The target is a phage-related protein from Bartonella, or possibly one domain of it. Its site combines a helical surface, where hydrophobic side chains lie beside glutamates, with a neighboring loop that carries arginines.

Target sequence: MKADMDKIIREEARLIILKGLACERSETLSSAMIERLLYSYGIRRDRDFVHNELSWMEDQGAVTLKQMGSVFLRR

Starting nanobody: QVQLVESGGGLVQPGGSLRLSCAASRSVSSFLLVGWYRQAPGKERESVASHYITGRTDYADSVKGRFTISRDNAKNTVYLQMNSLKPEDTAVYYCTTLSASEDSSSWGQGTQVTVSS

Every structure and outcome here was computed, and none was measured. Numbering runs sequentially along each chain and follows no antibody scheme.

At the start, the nanobody's Leu32 in CDR1 lay against target Ile8, Ile9 and Glu12. In CDR2, Thr54 hydrogen-bonded to that glutamate, and Arg56 formed salt bridges with target Glu11 and Glu12. In CDR3, Leu98 met target Met5. Each mutant was made from the best design so far, called the parent, and compared with it.

## Mutant 1: L32F, L33F, S101I

Combining L32F and L33F in CDR1 with S101I in CDR3 caused a large predicted loss. In the parent, Leu32 sat against the target helix, while Leu33 and Ser101 only grazed the target. The mutant could not be placed with confidence, leaving the cause unclear.

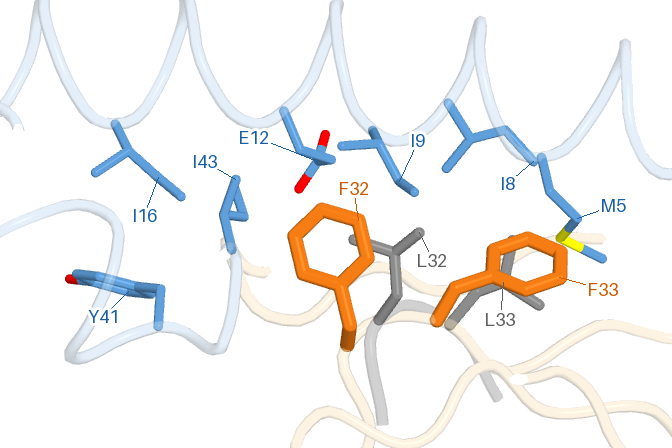
L32F and L33F near target Ile8, Ile9 and Glu12, with old side chains gray, new ones orange and target residues blue. Only one of the repeated predictions is pictured each time, with dashes for its possible hydrogen bonds; the text counts only contacts that most of the models share.

## Mutant 2: L32F, S101I

With just L32F and S101I, the design again ranked far lower. No reliable pose emerged, so L33F was not needed to unsettle the starting interface.

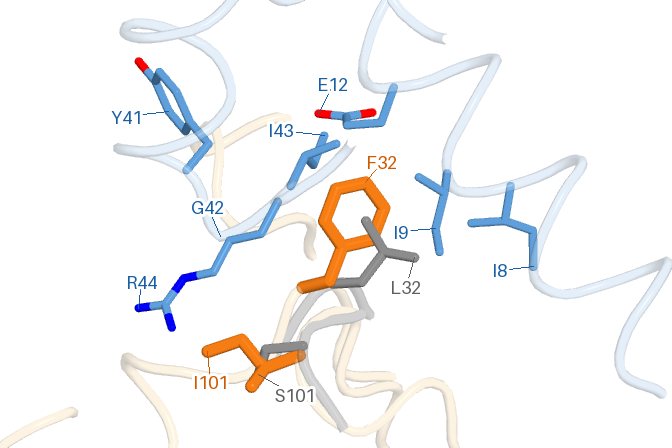
L32F and S101I beside target Ile9, Glu12, Gly42 and Arg44.

## Mutant 3: Y52L, L98F

Y52L in CDR2 and L98F in CDR3 together increased predicted affinity. Leu52 kept the tyrosine's contacts with target Ile8 and Glu12, while Phe98 reached target Ile9 as well as Met5. The ring's wider hydrophobic coverage may have outweighed binder Leu32 losing touch with target Ile8, though neither substitution was tested alone. Both were carried forward.

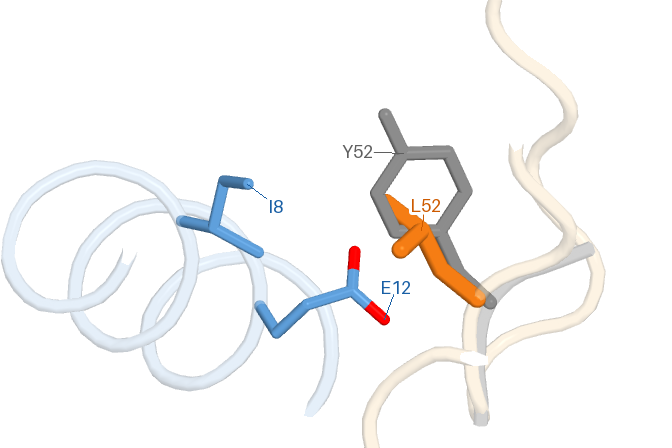
Y52L next to target Ile8 and Glu12.

## Mutant 4: R56K

Predicted affinity decreased sharply with R56K in CDR2. Arginine had bridged target Glu11 and Glu12, whereas lysine found no lasting partner, and binder Leu32 lost the parent's contact with target Ile43. Positive charge was apparently not enough: arginine's broad guanidinium group can engage two carboxylates more readily than lysine's single amine.

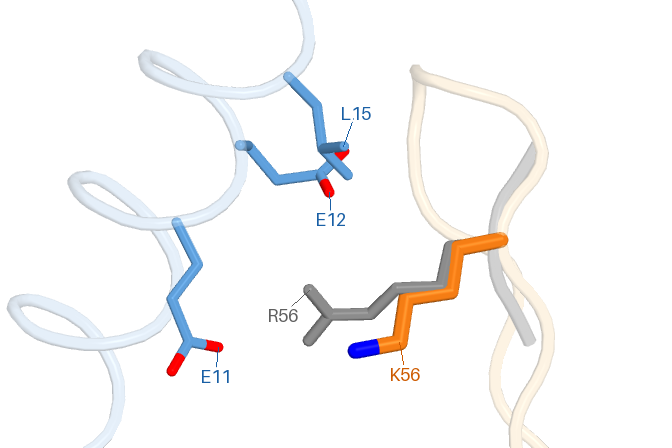
R56K with target Glu11, Glu12 and Leu15.

## Mutant 5: L32I, I53E, S101A

One substitution in each CDR, L32I, I53E and S101A, gave a large predicted loss. The parent's Ile53 had rested on target Tyr41, and Ser101 had shared a backbone hydrogen bond with target Gly42. A charge at 53 or altered branching at 32 could have disturbed packing, but there was no dependable pose to check.

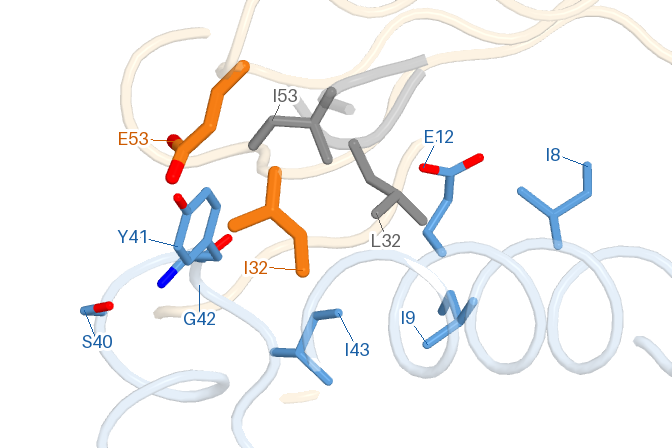
L32I and I53E near target Ile9, Glu12, Tyr41 and Ile43.

## Mutant 6: A100E, S101R

The CDR3 pair A100E and S101R ranked lower than the parent. Where Ala100 had only brushed the target, Glu100 touched its Ile9, hydrogen-bonded to its Arg44 backbone and formed a salt bridge with its Arg45. Binder Arg101 kept the backbone bond to target Gly42 but lost packing there. These mostly richer contacts do not explain the loss, although another arginine near a positive loop may be costly.

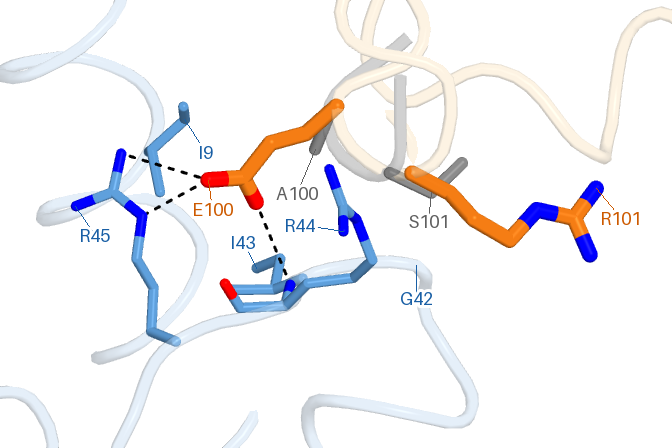
A100E and S101R alongside target Ile9, Gly42, Arg44 and Arg45.

## Mutant 7: L52I, R56W, F98W

A large predicted loss followed L52I and R56W in CDR2 with F98W in CDR3. The binding pose became uncertain. Tryptophan cannot reproduce Arg56's salt bridges to the target glutamates, which is a plausible cause, but the other substitutions may have contributed.

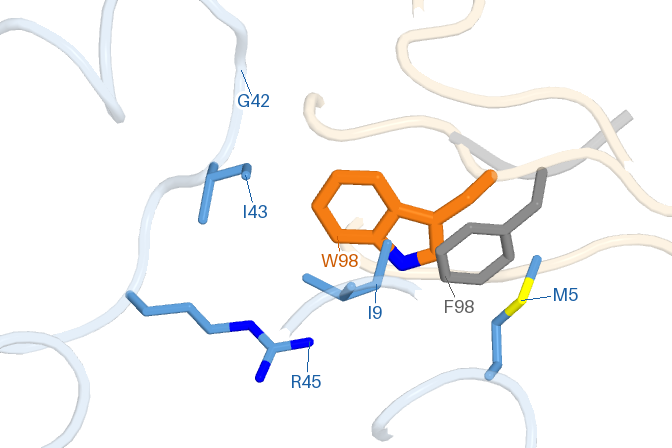
F98W near target Met5, Ile9 and Ile43.

## Mutant 8: L32F

On its own, L32F greatly decreased predicted affinity. Leucine had fitted against target Ile9, Glu12 and Ile43, and the mutant had no convincing pose. This parent seemingly could not accommodate the larger, flatter side chain.

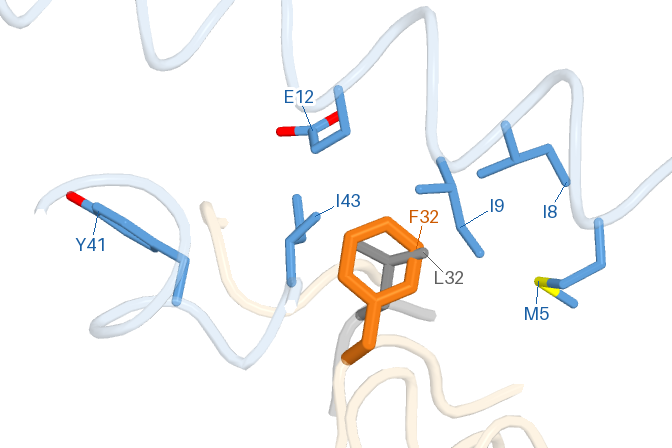
L32F among target Ile8, Ile9, Glu12 and Ile43.

## Mutant 9: L33F

The neighboring substitution L33F ranked lower. Phenylalanine settled against target Met5 and Ile8, which leucine had hardly reached, and binder Asp103 gained a salt bridge to target Lys2. The added contacts leave the decrease unexplained.

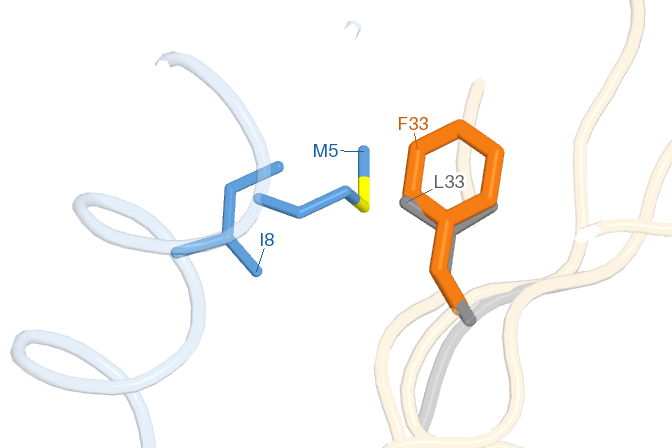
L33F beside target Met5 and Ile8.

## Mutant 10: L32M, L52E, T54R

Together, L32M, L52E and T54R brought a steep decrease in predicted affinity. No trustworthy pose remained. Glutamate at 52 may have been repelled by target Glu12, which Leu52 had touched, while T54R removed a small side chain that had hydrogen-bonded to the same residue.

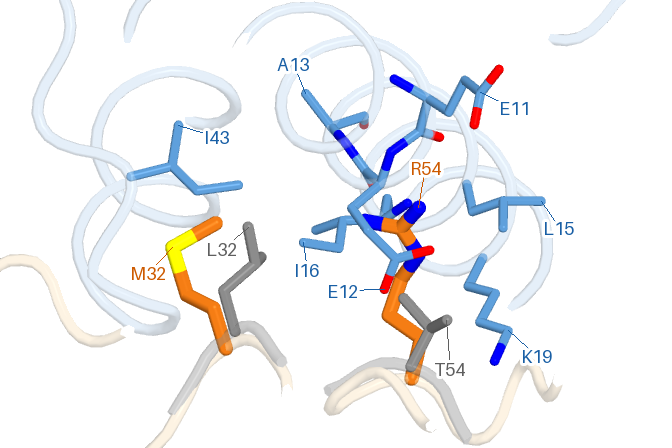
T54R and L32M laid onto the parent's pose, near target Glu12, Ile16, Lys19 and Ile43.

## Mutant 11: L32F, I53P, S101I

Combining L32F and S101I with I53P in CDR2 produced a predicted gain. Phe32 kept leucine's contacts and added target Met5 and Ile8. Pro53 touched target Glu12 as well as Tyr41, and Ile101 gave up serine's backbone bond to target Gly42 while extending its packing to Tyr39.

Elsewhere, the backbone of binder Ala100 gained hydrogen bonds to target Arg44 and Arg45, and binder Asp103 paired with Arg45. Binder Thr54 lost its bond to target Lys19, and Phe98 its contact with target Ile9.

L32F had ranked far lower alone in this parent, and also with S101I in the starting design. Proline may have reshaped CDR2 to make room for the ring, but its effect was not isolated. All three substitutions entered the new parent.

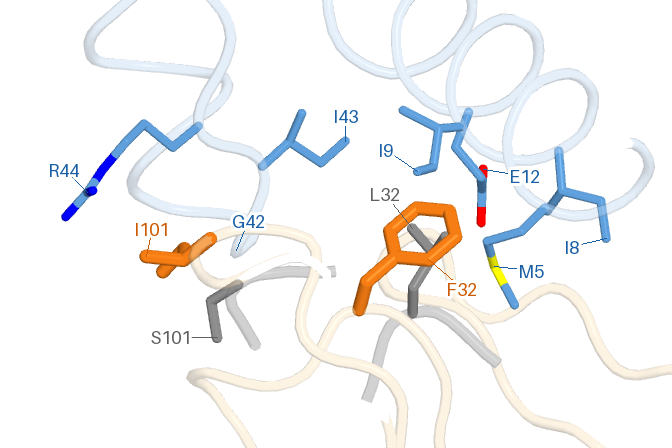
L32F and S101I with target Met5, Ile8, Ile9, Gly42 and Arg44.

## Mutant 12: D58P

Predicted affinity increased with D58P in CDR2. Neither residue made a stable target contact, yet binder Leu33, Arg56 and Trp107 gained packing against target Met5, Leu15 and Met1, respectively. The effect was presumably indirect, perhaps through a stiffer backbone or the removal of a negative charge. Pro58 was kept.

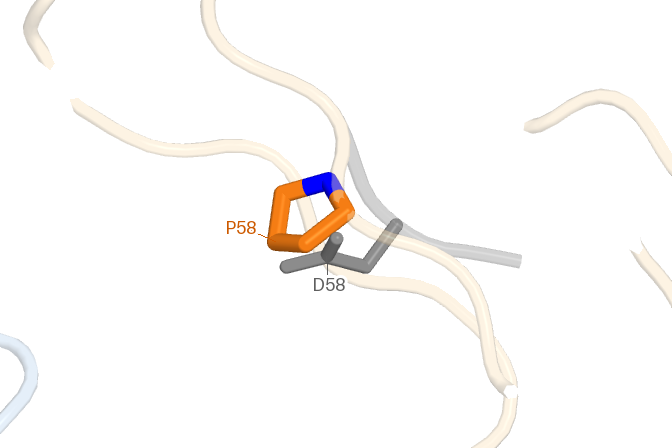
D58P, with no target residue close enough to be drawn.

## Mutant 13: T54E, A100D

The mutant carrying T54E in CDR2 and A100D in CDR3 ranked far lower. Glu54 exchanged threonine's hydrogen bonds to target Glu12 for a salt bridge with Lys19 and a hydrogen bond to Tyr41. Asp100 paired with target Arg45, but binder Asp103 lost that partner, and binder Arg56 lost its bridge to target Glu11. The new pairings seem to have displaced more useful ones.

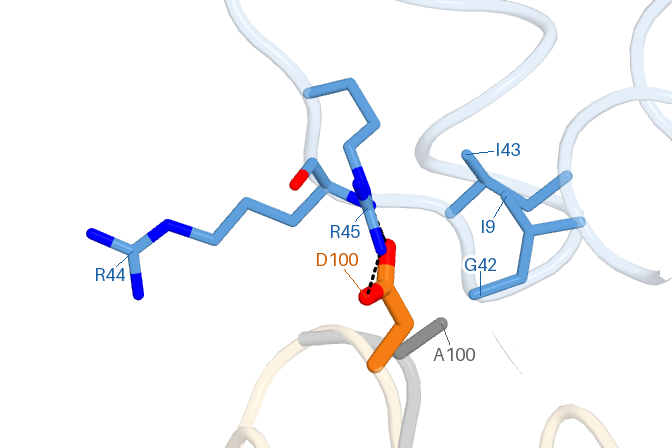
A100D near target Ile9, Ile43, Arg44 and Arg45.

## Mutant 14: F32M, L33I, D103V

F32M and L33I in CDR1, together with D103V in CDR3, led to a large predicted loss. The complex could not be modelled reliably. Losing Phe32's broad packing or Asp103's salt bridge to target Arg45 could each have mattered.

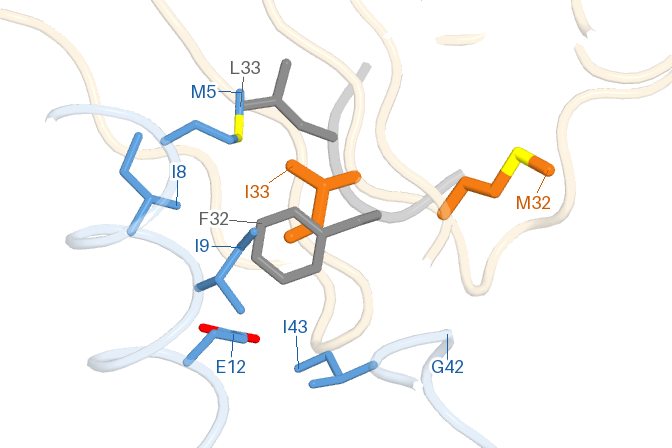
F32M and L33I beside target Met5, Ile8, Ile9 and Ile43.

## Mutant 15: L33S, R56K

Pairing L33S with R56K decreased predicted affinity substantially. Ser33 lost leucine's contact with target Met5, and Lys56 merely skimmed target Glu12 and Leu15, without salt bridges. Framework residues Tyr37 and Trp107 also let go of target Met1. The result echoed R56K alone, though serine may have added to the cost.

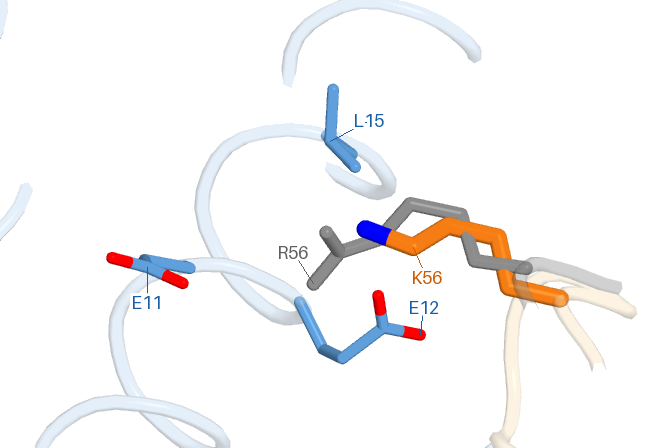
R56K near target Glu11, Glu12 and Leu15.

## Mutant 16: F32W

The single substitution F32W ranked far below the parent. Phenylalanine had nestled among target Met5, Ile8, Ile9, Glu12 and Ile43, whereas tryptophan yielded no clear pose. Its double ring was probably too large for that space.

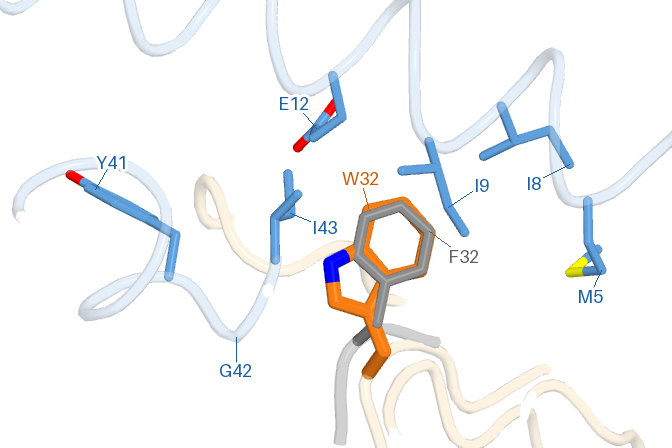
F32W among target Met5, Ile8, Ile9, Glu12 and Ile43.

## Mutant 17: F32R, L33T, T54W

With F32R, L33T and T54W, the predicted loss was large. The pose was unresolved, but the chemistry suggests two problems: CDR1 offered polar groups to a largely hydrophobic patch, and a bulky ring replaced the threonine that had bonded to target Glu12.

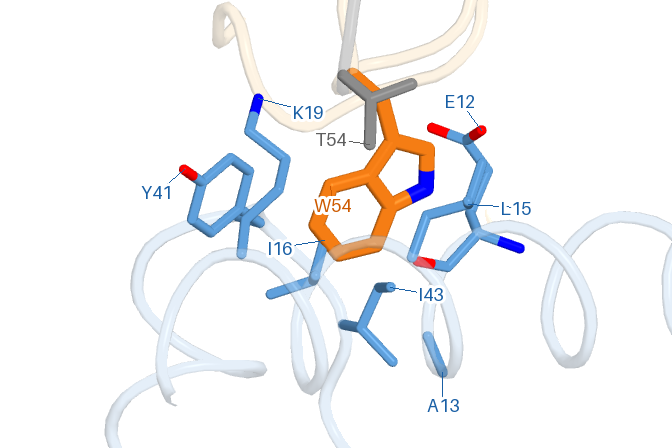
T54W laid onto the parent's pose, near target Glu12, Ile16, Lys19 and Tyr41.

## Mutant 18: L52F, P53I, I101S

L52F plus the reversions P53I and I101S sharply decreased predicted affinity. Phe52 kept leucine's partners, but Ile53 lost target Glu12, and Ser101 lost packing with target Tyr39 and Gly42 while regaining the backbone bond to Gly42. Binder Asp103 gained a bridge to target Lys2 but came near the like-charged Asp6. Although unchanged, binder Phe32 lost target Met5 and Ile8, again suggesting that its fit depended on the surrounding loops.

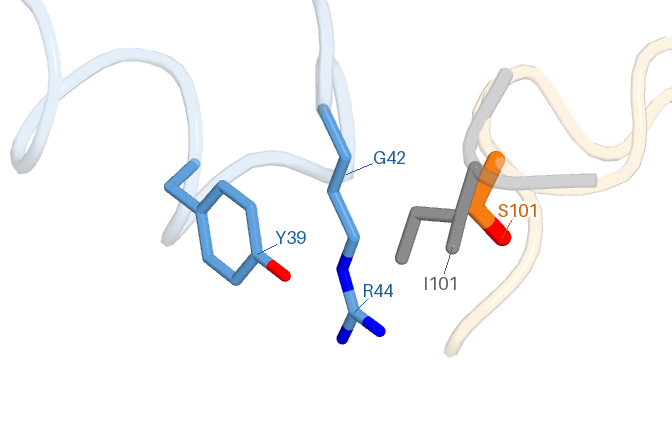
I101S beside target Tyr39, Gly42 and Arg44.

## The resulting design

The best design was mutant 12, carrying L32F, Y52L, I53P, D58P, L98F and S101I. It ranked far higher than the start, and its interface was predicted with confidence.

Final sequence: QVQLVESGGGLVQPGGSLRLSCAASRSVSSFFLVGWYRQAPGKERESVASHLPTGRTPYADSVKGRFTISRDNAKNTVYLQMNSLKPEDTAVYYCTTFSAIEDSSSWGQGTQVTVSS

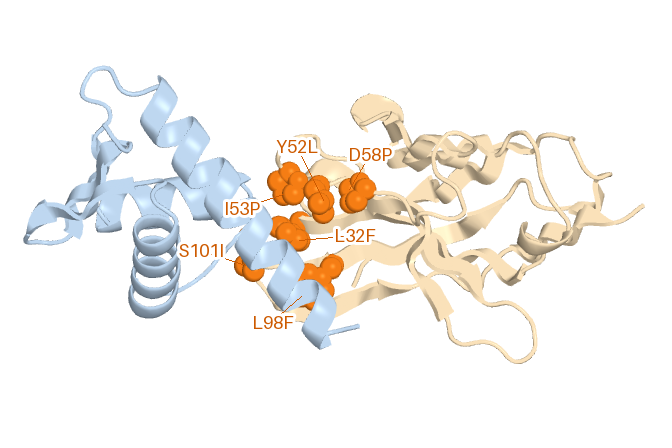
The whole final complex, with the target pale blue, the binder pale orange and side chains that differ from the start as orange spheres.

The predictions favor a binder that covers the target's hydrophobic patch of Met5, Ile8, Ile9 and Ile43 with closely fitting side chains. Binder Phe32 lies at the center, supported by Leu33, Leu52 and Phe98, although that central ring was favored only in the company of Pro53 and Ile101. Just outside the interface, proline is preferred to aspartate at 58.

On the polar side, the predictions favor a small hydrogen-bonding threonine at binder position 54 for target Glu12, and arginine at 56 to span Glu11 and Glu12. Along the target loop, they favor backbone hydrogen bonds from Ala100, hydrophobic packing from Ile101 and an aspartate at 103 facing target Arg45.

The clearest things to avoid are lysine at 56, tryptophan at 32 and phenylalanine at 33, each of which decreased predicted affinity alone. New charges at 32, 52, 53, 54, 100 or 101 also ranked lower, though only tested in combinations. Extra contacts were no guarantee of a predicted gain, so each side chain is best judged together with its neighbors.